User: What chemical problem does a binder face on this translational machinery protein from Flavobacteriales? I am starting from an 89-residue minibinder.

Target: MKAIGIWMDHSSANLIDLNNENKNRSIQSDFSFREREEVLKKGEKHMHNKEKHMHQVYYKEIANAIWNYNHILLFGPTDAKAELHHYLLKDSHFKNIQIDIASSDKMTDNQKEAFVKEHFMR

Starting binder: PPERLTEEERRELARLLGLDLEEIEETAEVAYDYAERRGLSVRASFEALKRLVRENPELKREAAERKDERPDFDAIDFFFFLLNYMENQ

Backbone model:
């Protein structure tokens, strides 16, 4: 079994592979909350095209990084984990993979690792 | 401002990856923004991609298999596929 935990919000995703620590990394969203608010004030049409590309990059980078895992835990404090889950399920590859979702508050790196360990070591 | 690939280099990239030039052009600004935010040299990345594809002919077959599983697999997905492959070498 190849398992990975992902602690994420709309700004970043921390990838946590307990069996291969050199795969642990952070994936950043290129679209900040502040930039999004500024564009929304200027006009939705202009923002729609740029926001679409920024969402694609963030979720695509995550999906490609986790392609070879067969058990995935998505956790974190925002709806980003549900959005990623919906994105992944468009792909037939991920439809056959176990994906678990959990809510969590903001955590330290040690807490994130412990959460992942407890989840997969049950 | 960060460097950009020339028109000829973009055509070479499209041929190398088996993608339409239009696909490369549509996603180019996203890739440049990504490179800038990560501190990656566009020129160095292009040369590394060329070397990677030449040395690993199975990459096109593996990418094609992913495209079969995910119909909206595009040039941005291919970019991240190659990036992850290089990082796991």
């Amino acid at each position: 079994m190849k398992a990975i935990g992902i602690w994420m919000d709309h700004s970043s995703a921390n990838l946590i592979d307990l069996n291969n620590e050199n795969k642990n990394r952070s994936i950043q969203s290129d679209f900040s909350f502040r930039e999004r608010e500024e564009v929304l004030k200027k006009g939705e049409k202009h923002m729609h095209n740029k926001e679409k590309h920024m969402h694609q990059v963030y979720y695509k980078e995550i999906a490609n990084a986790i392609w070879n895992y067969n058990h995935i835990l998505l956790f974190g404090p925002t709806d980003a984990k549900a959005e990623l889950h919906h994105y992944l399920l468009k792909d037939s590859h991920f439809k056959n993979i176990q994906i678990d979702i959990a809510s969590s508050d903001k955590m330290t790196d040690n807490q994130k690792e412990a959460f992942v360990k407890e989840h997969f070591m049950r | 401002p960060p460097e950009r690939l020339t028109e000829e280099e973009r055509r070479e990239l499209a041929r190398l990856l088996g993608l339409d030039l239009e696909e490369i052009e549509e996603t180019a600004e996203v890739a440049y923004d990504y490179a800038e935010r990560r501190g990656l040299s566009v020129r160095a990345s292009f040369e590394a991609l060329k070397r990677l594809v030449r040395e690993n002919p199975e990459l096109k077959r593996e990418a094609a298999e992913r495209k079969d599983e995910r119909p909206d697999f595009d040039a941005i997905d291919f970019f991240f596929f190659l990036l992850n492959y290089m990082e796991n070498q």

Reply: It has to cover a largely helical surface where nonpolar side chains sit among charges of both signs, without leaving buried polar groups unpaired. The target's Val57 lies beside Lys60, Glu61 and Asn64, with Asp30 and Asp91 on neighbouring loops. The starting binder meets this surface with helices 2, 4 and 5 and a loop. All structures and effects on binding described here are computed, not measured.

User: What does mutating the binder's glutamate 87 to aspartate do, in helix 5?

Reply: Predicted affinity is essentially unchanged, so the starting design remains the current lead. Glu87 only grazes the target's Arg25, and the shorter Asp87 only grazes its Lys23, suggesting that one marginal contact replaces another.

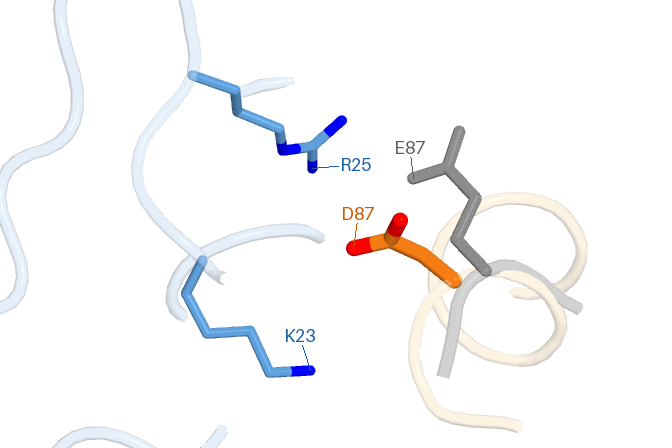
Glutamate 87 to aspartate near the target's Lys23 and Arg25, with the old side chain gray, the new one orange and target residues blue. These views use one predicted model apiece and draw its polar contacts as dashes; the text follows the consensus of the predictions, so the two can differ.

User: And leucine 52 to alanine in helix 3, with phenylalanine 81 to methionine in helix 5?

Reply: Predicted affinity increases, and this variant becomes the current lead. Position 52 has no lasting target contact with either side chain, and position 81 just brushes the target's Asn64 before and after. The contacts do not explain the gain, and neither mutation can be credited alone.

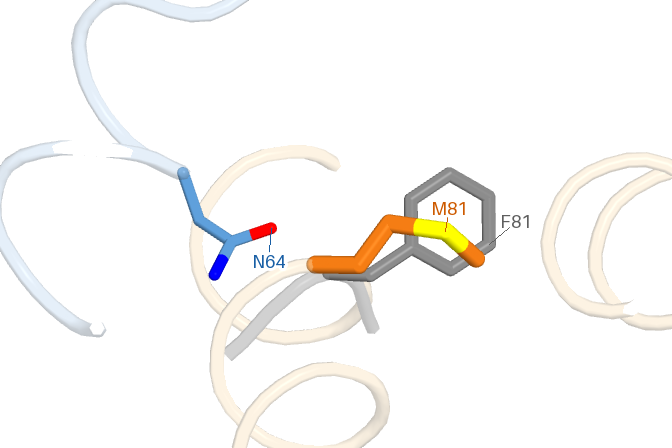
Phenylalanine 81 to methionine beside the target's Asn64.

User: How about phenylalanine 73 to tryptophan in the loop, with phenylalanine 80 to tyrosine in helix 5?

Reply: Predicted affinity decreases sharply, and no reliable binding pose emerges. In the current lead, Phe73 makes no consistent target contact, while Phe80 rests against the target's Val57, Lys60, Glu61 and Asn64. An added hydroxyl may fit poorly there, though the bulkier Trp73 could also be responsible.

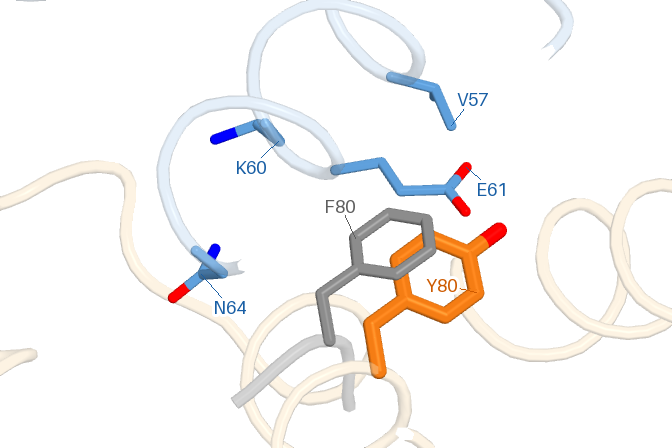
Phenylalanine 80 to tyrosine, overlaid on the earlier pose, with the target's Val57, Lys60, Glu61 and Asn64.

User: What about glutamate 69 to alanine, in helix 4?

Reply: This mutation increases predicted affinity and joins the current lead. Glu69 hydrogen-bonds to the target's Ser92 but puts a negative charge near its Asp91. Ala69 only skims Lys90, Asp91 and Ser92 on that loop and the adjoining helices. Relieving the repulsion probably outweighs the lost contact.

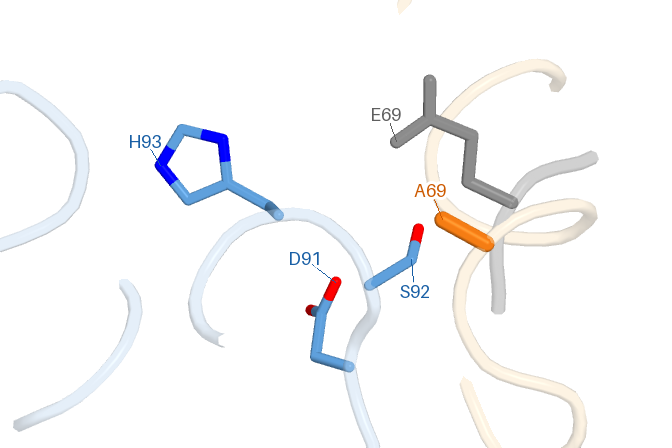
Glutamate 69 to alanine near the target's Asp91, Ser92 and His93.

User: In the same helix, what follows from arginine 66 to glutamate with alanine 69 to lysine?

Reply: Predicted affinity decreases, and the variant is set aside. Arg66 hydrogen-bonds to the target's Asn64 and lies against its Trp67. The variant docks differently, with Glu66 faintly touching the target's Asn49 and Lys52, and Lys69 finding no stable partner. Losing the arginine's contacts is a plausible cause, but the lysine may contribute.

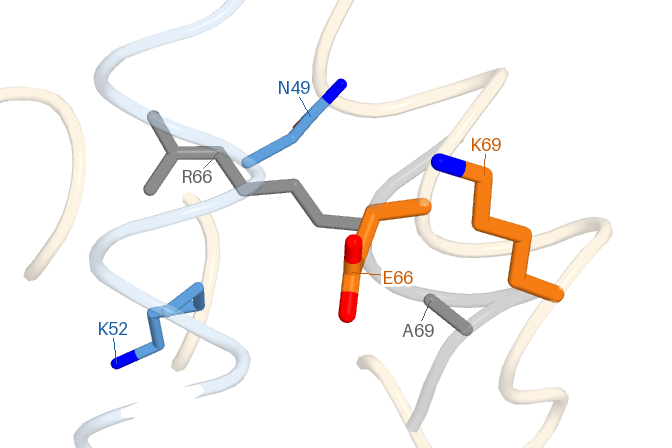
Arginine 66 to glutamate and alanine 69 to lysine, with the old binder overlaid on the new pose, near the target's Asn49 and Lys52.

User: In helix 2, how do tyrosine 34 to glutamine and arginine 37 to glutamate fare?

Reply: Together they decrease predicted affinity. Gln34 hydrogen-bonds to the target's Glu61, where Tyr34 provides packing. In the current lead, Arg37 leans on the target's Gln28 and forms a salt bridge with Glu61, whereas Glu37 sets acid against acid. That repulsion likely hurts, and helix 5 also loses bonds to the target's Asn64 backbone and Arg25.

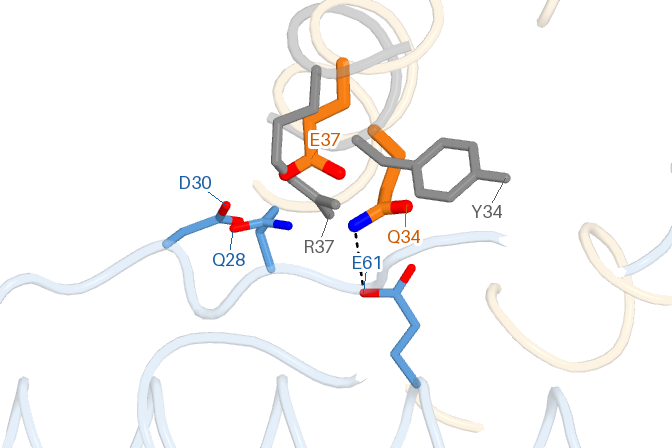
Arginine 37 to glutamate and tyrosine 34 to glutamine, with the target's Gln28, Asp30 and Glu61.

User: What of arginine 70 to glutamine and aspartate 74 to glutamate, both in the loop?

Reply: The decrease in predicted affinity is large. Arg70, although close to the target's positive Lys60, hydrogen-bonds to its Tyr87 and pairs with its Asp91. Gln70 hardly reaches any of them, and the binder shifts. Glu74 keeps the salt bridge Asp74 makes with Lys60, so the missing arginine is the likelier cause.

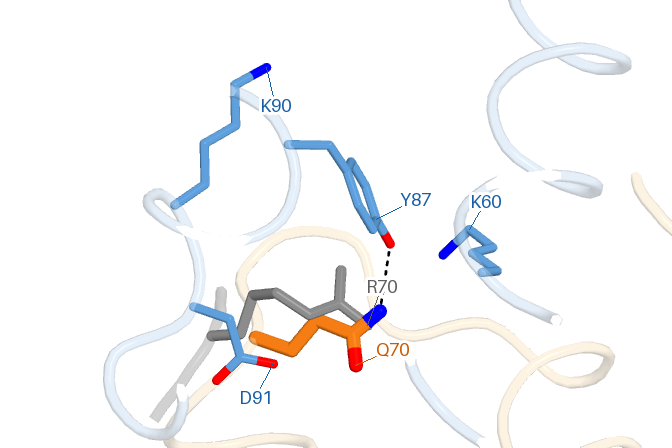
Arginine 70 to glutamine among the target's Lys60, Tyr87, Lys90 and Asp91.

User: And arginine 66 to isoleucine with aspartate 74 to valine?

Reply: Predicted affinity decreases steeply, with no dependable model of the complex. These nonpolar side chains cannot reproduce Arg66's hydrogen bond to the target's Asn64 or Asp74's salt bridge to its Lys60. Either loss could matter.

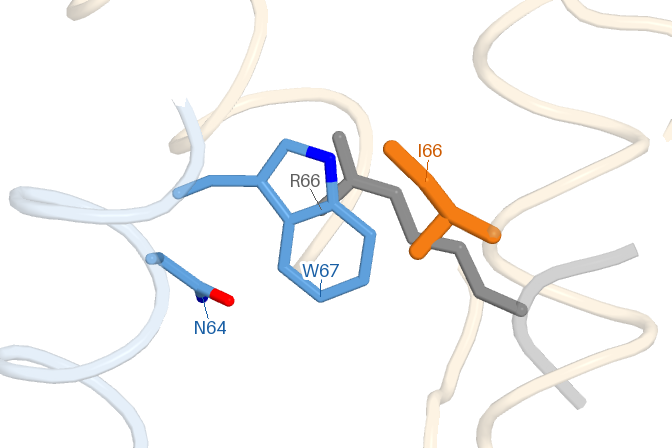
Arginine 66 to isoleucine beside the target's Asn64 and Trp67.

User: What happens with aspartate 77 to glutamate and glutamate 87 to glutamine, in helix 5?

Reply: Predicted affinity decreases greatly, and the pose becomes uncertain. In the current lead, Asp77 nestles against the target's Lys60 in a salt bridge, and Glu87 now pairs with the target's Arg25. Glutamate's extra length may spoil the first pairing, while neutral glutamine gives up the charge needed for the second.

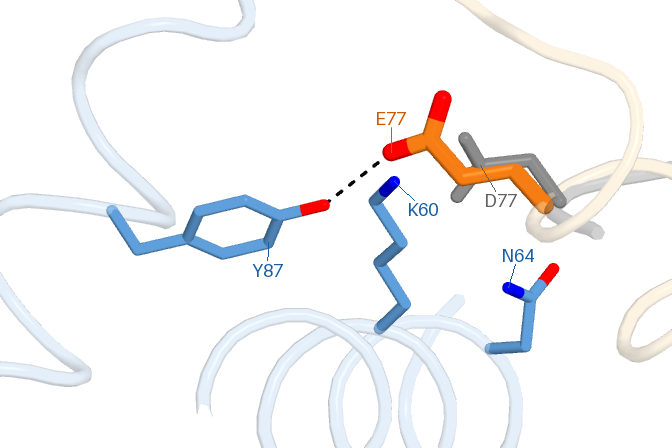
Aspartate 77 to glutamate near the target's Lys60, Asn64 and Tyr87.

User: What does phenylalanine 80 to tryptophan do alone?

Reply: It decreases predicted affinity severely and leaves no credible pose. The larger indole probably cannot fit where the phenyl ring lies, between the target's Val57 and Asn64 and along the stems of its Lys60 and Glu61.

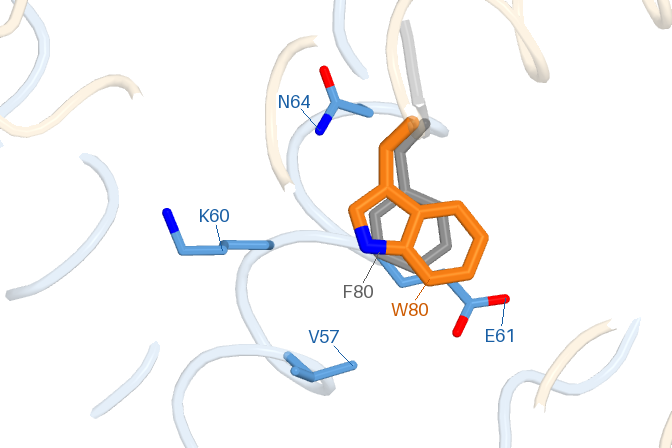
Phenylalanine 80 to tryptophan against the target's Val57, Lys60, Glu61 and Asn64.

User: How about aspartate 33 to asparagine in helix 2, with arginine 66 to lysine?

Reply: A large decrease in predicted affinity follows, without a settled pose. Asp33 has no regular target contact, which points tentatively to position 66. Lysine keeps the charge but lacks the flat guanidinium group, which may be what lets arginine engage the target's Asn64 and Trp67 together.

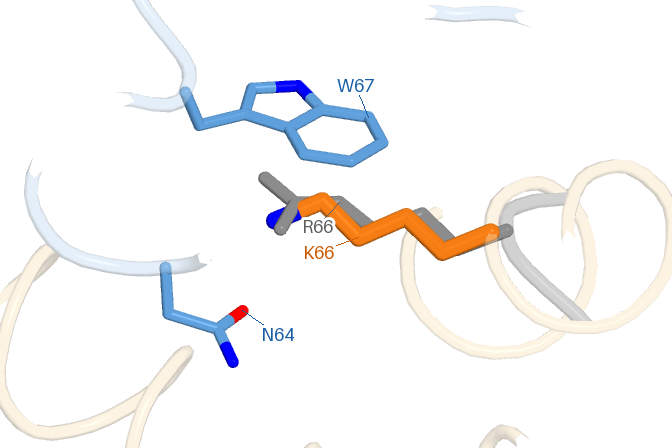
Arginine 66 to lysine beside the target's Asn64 and Trp67.

User: And phenylalanine 80 to tyrosine with asparagine 84 to threonine, one helical turn along?

Reply: Predicted affinity decreases drastically, and the binder cannot be placed with confidence. Asn84 hydrogen-bonds to the backbone of the target's Asn64, which the shorter threonine may not reach. Tyr80 again appears in a poorly performing variant, though again with a second mutation.

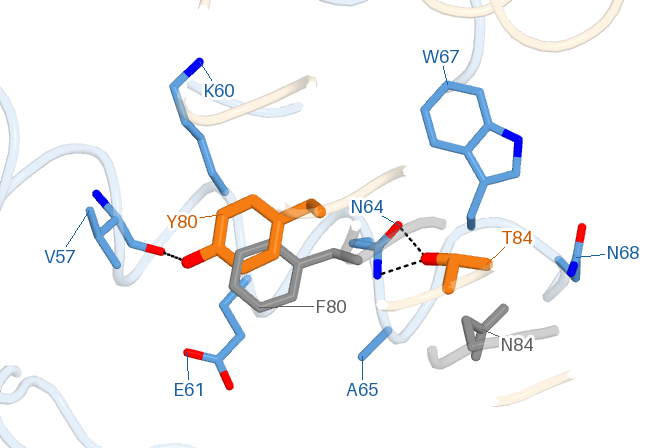
Phenylalanine 80 to tyrosine and asparagine 84 to threonine along the target's Val57, Lys60, Glu61, Asn64 and Trp67.

User: What about arginine 37 to glutamine with aspartate 77 to asparagine?

Reply: Predicted affinity decreases by a wide margin, and no pose is trustworthy. The mutations neutralize Arg37, paired with the target's Glu61, and Asp77, paired with its Lys60. Amides can still hydrogen-bond, but apparently cannot replace one or both salt bridges.

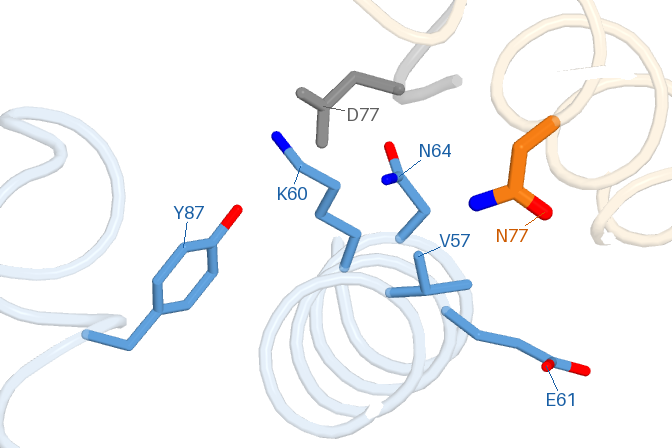
Aspartate 77 to asparagine, overlaid on the earlier pose, near the target's Val57, Lys60, Glu61, Asn64 and Tyr87.

User: How do phenylalanine 80 to methionine and asparagine 88 to aspartate compare, both in helix 5?

Reply: They bring a steep decrease in predicted affinity. Yet Met80 touches the same target residues as Phe80, and Asp88 turns Asn88's hydrogen bond with the target's Lys23 into a salt bridge. The contacts alone do not account for the loss; a flexible chain may fill the site less well than a rigid ring.

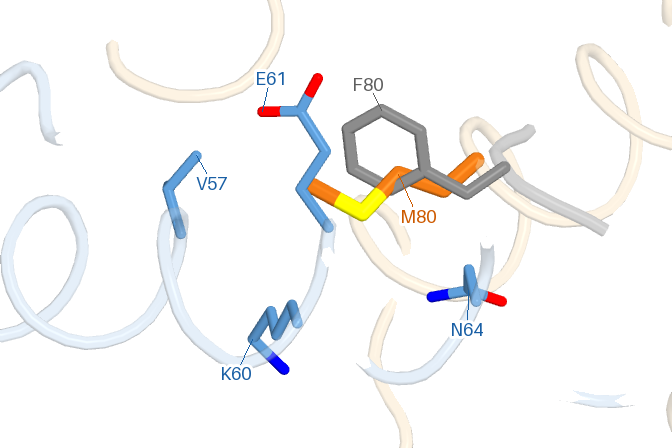
Phenylalanine 80 to methionine against the target's Val57, Lys60, Glu61 and Asn64.

User: Back in the loop, what about arginine 70 to isoleucine with aspartate 74 to tryptophan?

Reply: Predicted affinity decreases heavily, with no convincing docked structure. Hydrophobic side chains replace the charged partners of the target's Asp91 and Lys60, which probably suits this polar patch badly.

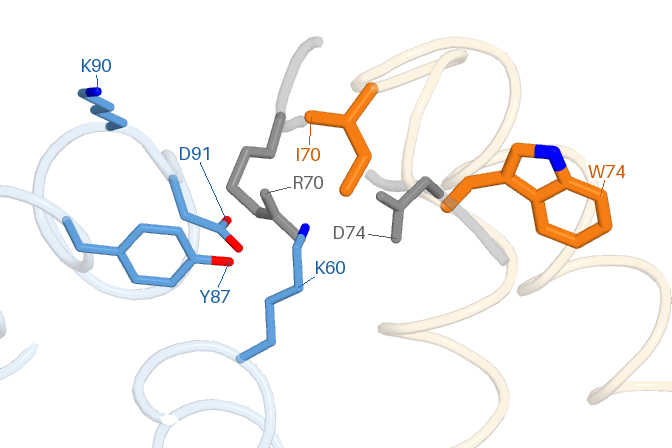
Arginine 70 to isoleucine and aspartate 74 to tryptophan, overlaid on the earlier pose, with the target's Lys60, Tyr87, Lys90 and Asp91.

User: What do tyrosine 34 to tryptophan and alanine 35 to leucine do in helix 2?

Reply: Predicted affinity increases, and both mutations enter the current lead. Trp34 keeps tyrosine's packing on the target's Glu61 and adds a hydrogen bond to it. The binder's Arg38 also gains a salt bridge with the target's Asp30. Position 35 stays without a steady target contact, so tryptophan seems the likelier contributor, though leucine could help by stabilizing the binder.

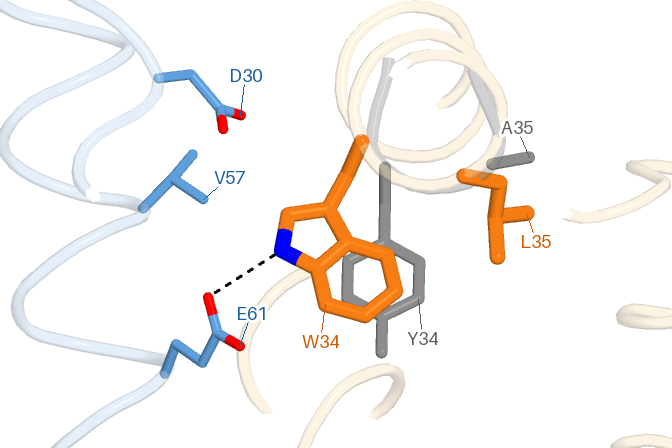
Tyrosine 34 to tryptophan and alanine 35 to leucine, with the old binder overlaid on the new pose, near the target's Asp30, Val57 and Glu61.

User: And valine 30 to isoleucine in helix 2, with glutamate 87 to aspartate?

Reply: Predicted affinity holds about level, so the current lead stands. Val30 touches the target's His53, and Ile30 also reaches its Lys50 and Met54, but Asp87 loses Glu87's salt bridge to the target's Arg25. The effects may cancel, or both may be small.

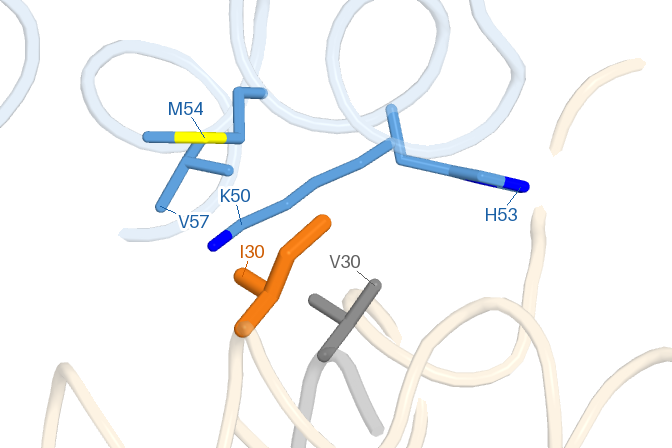
Valine 30 to isoleucine near the target's Lys50, His53, Met54 and Val57.

User: What about phenylalanine 80 to proline?

Reply: Predicted affinity decreases dramatically, and the model finds no firm pose. Proline removes the ring that covers the target's Val57, Lys60, Glu61 and Asn64, and, lacking a backbone NH, probably distorts helix 5 too.

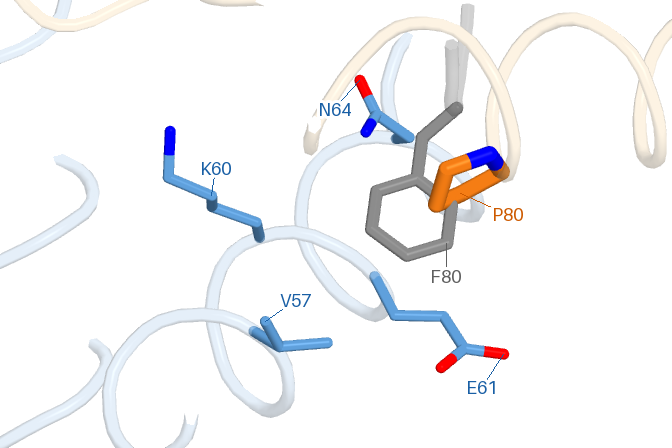
Phenylalanine 80 to proline against the target's Val57, Lys60, Glu61 and Asn64.

User: Which design comes out best, and what does this target want from a binder?

Reply: The best carries tyrosine 34 to tryptophan, alanine 35 to leucine, leucine 52 to alanine, glutamate 69 to alanine and phenylalanine 81 to methionine. Its predicted affinity is far above the start's, and its interface is modelled with confidence.

Final binder: PPERLTEEERRELARLLGLDLEEIEETAEVAYDWLERRGLSVRASFEALKRAVRENPELKREAAERKDARPDFDAIDFFFMLLNYMENQ

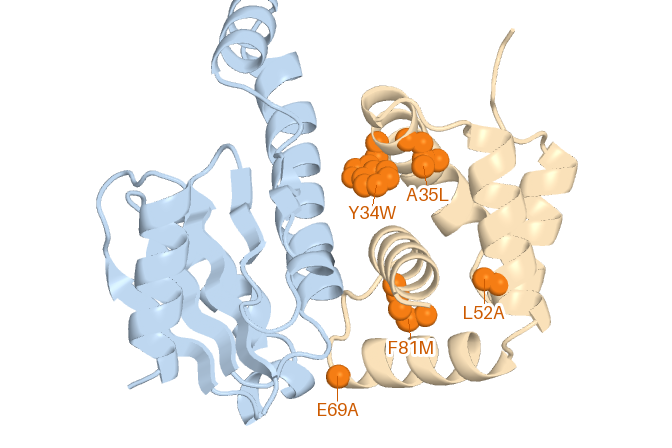
The final complex, with the target pale blue, the binder pale orange and side chains that differ from the start as orange spheres.

The predictions favor phenylalanine at binder position 80, lying across the target's Val57, Lys60, Glu61 and Asn64, with Asn84 bonding to the backbone nearby. Around it they favor matched polar partners: the binder's Asp74 and Asp77 for the target's Lys60, Arg66 for its Asn64 and Trp67, Arg70 for its Tyr87 and Asp91, and Arg37 and Arg38 for the region of its Asp30 and Glu61. They also favor tryptophan at binder position 34, packing and hydrogen-bonding on Glu61, and a small neutral residue at 69. Much of this rests on paired mutations, so individual shares are uncertain.

Binder positions 30 and 87 appear to tolerate conservative changes. The predictions argue against placing acids near the target's Glu61 or Asp91, making the binder's charged contacts neutral or hydrophobic, swapping Arg66 even for lysine, and replacing Phe80 with anything larger, more flexible or helix-breaking.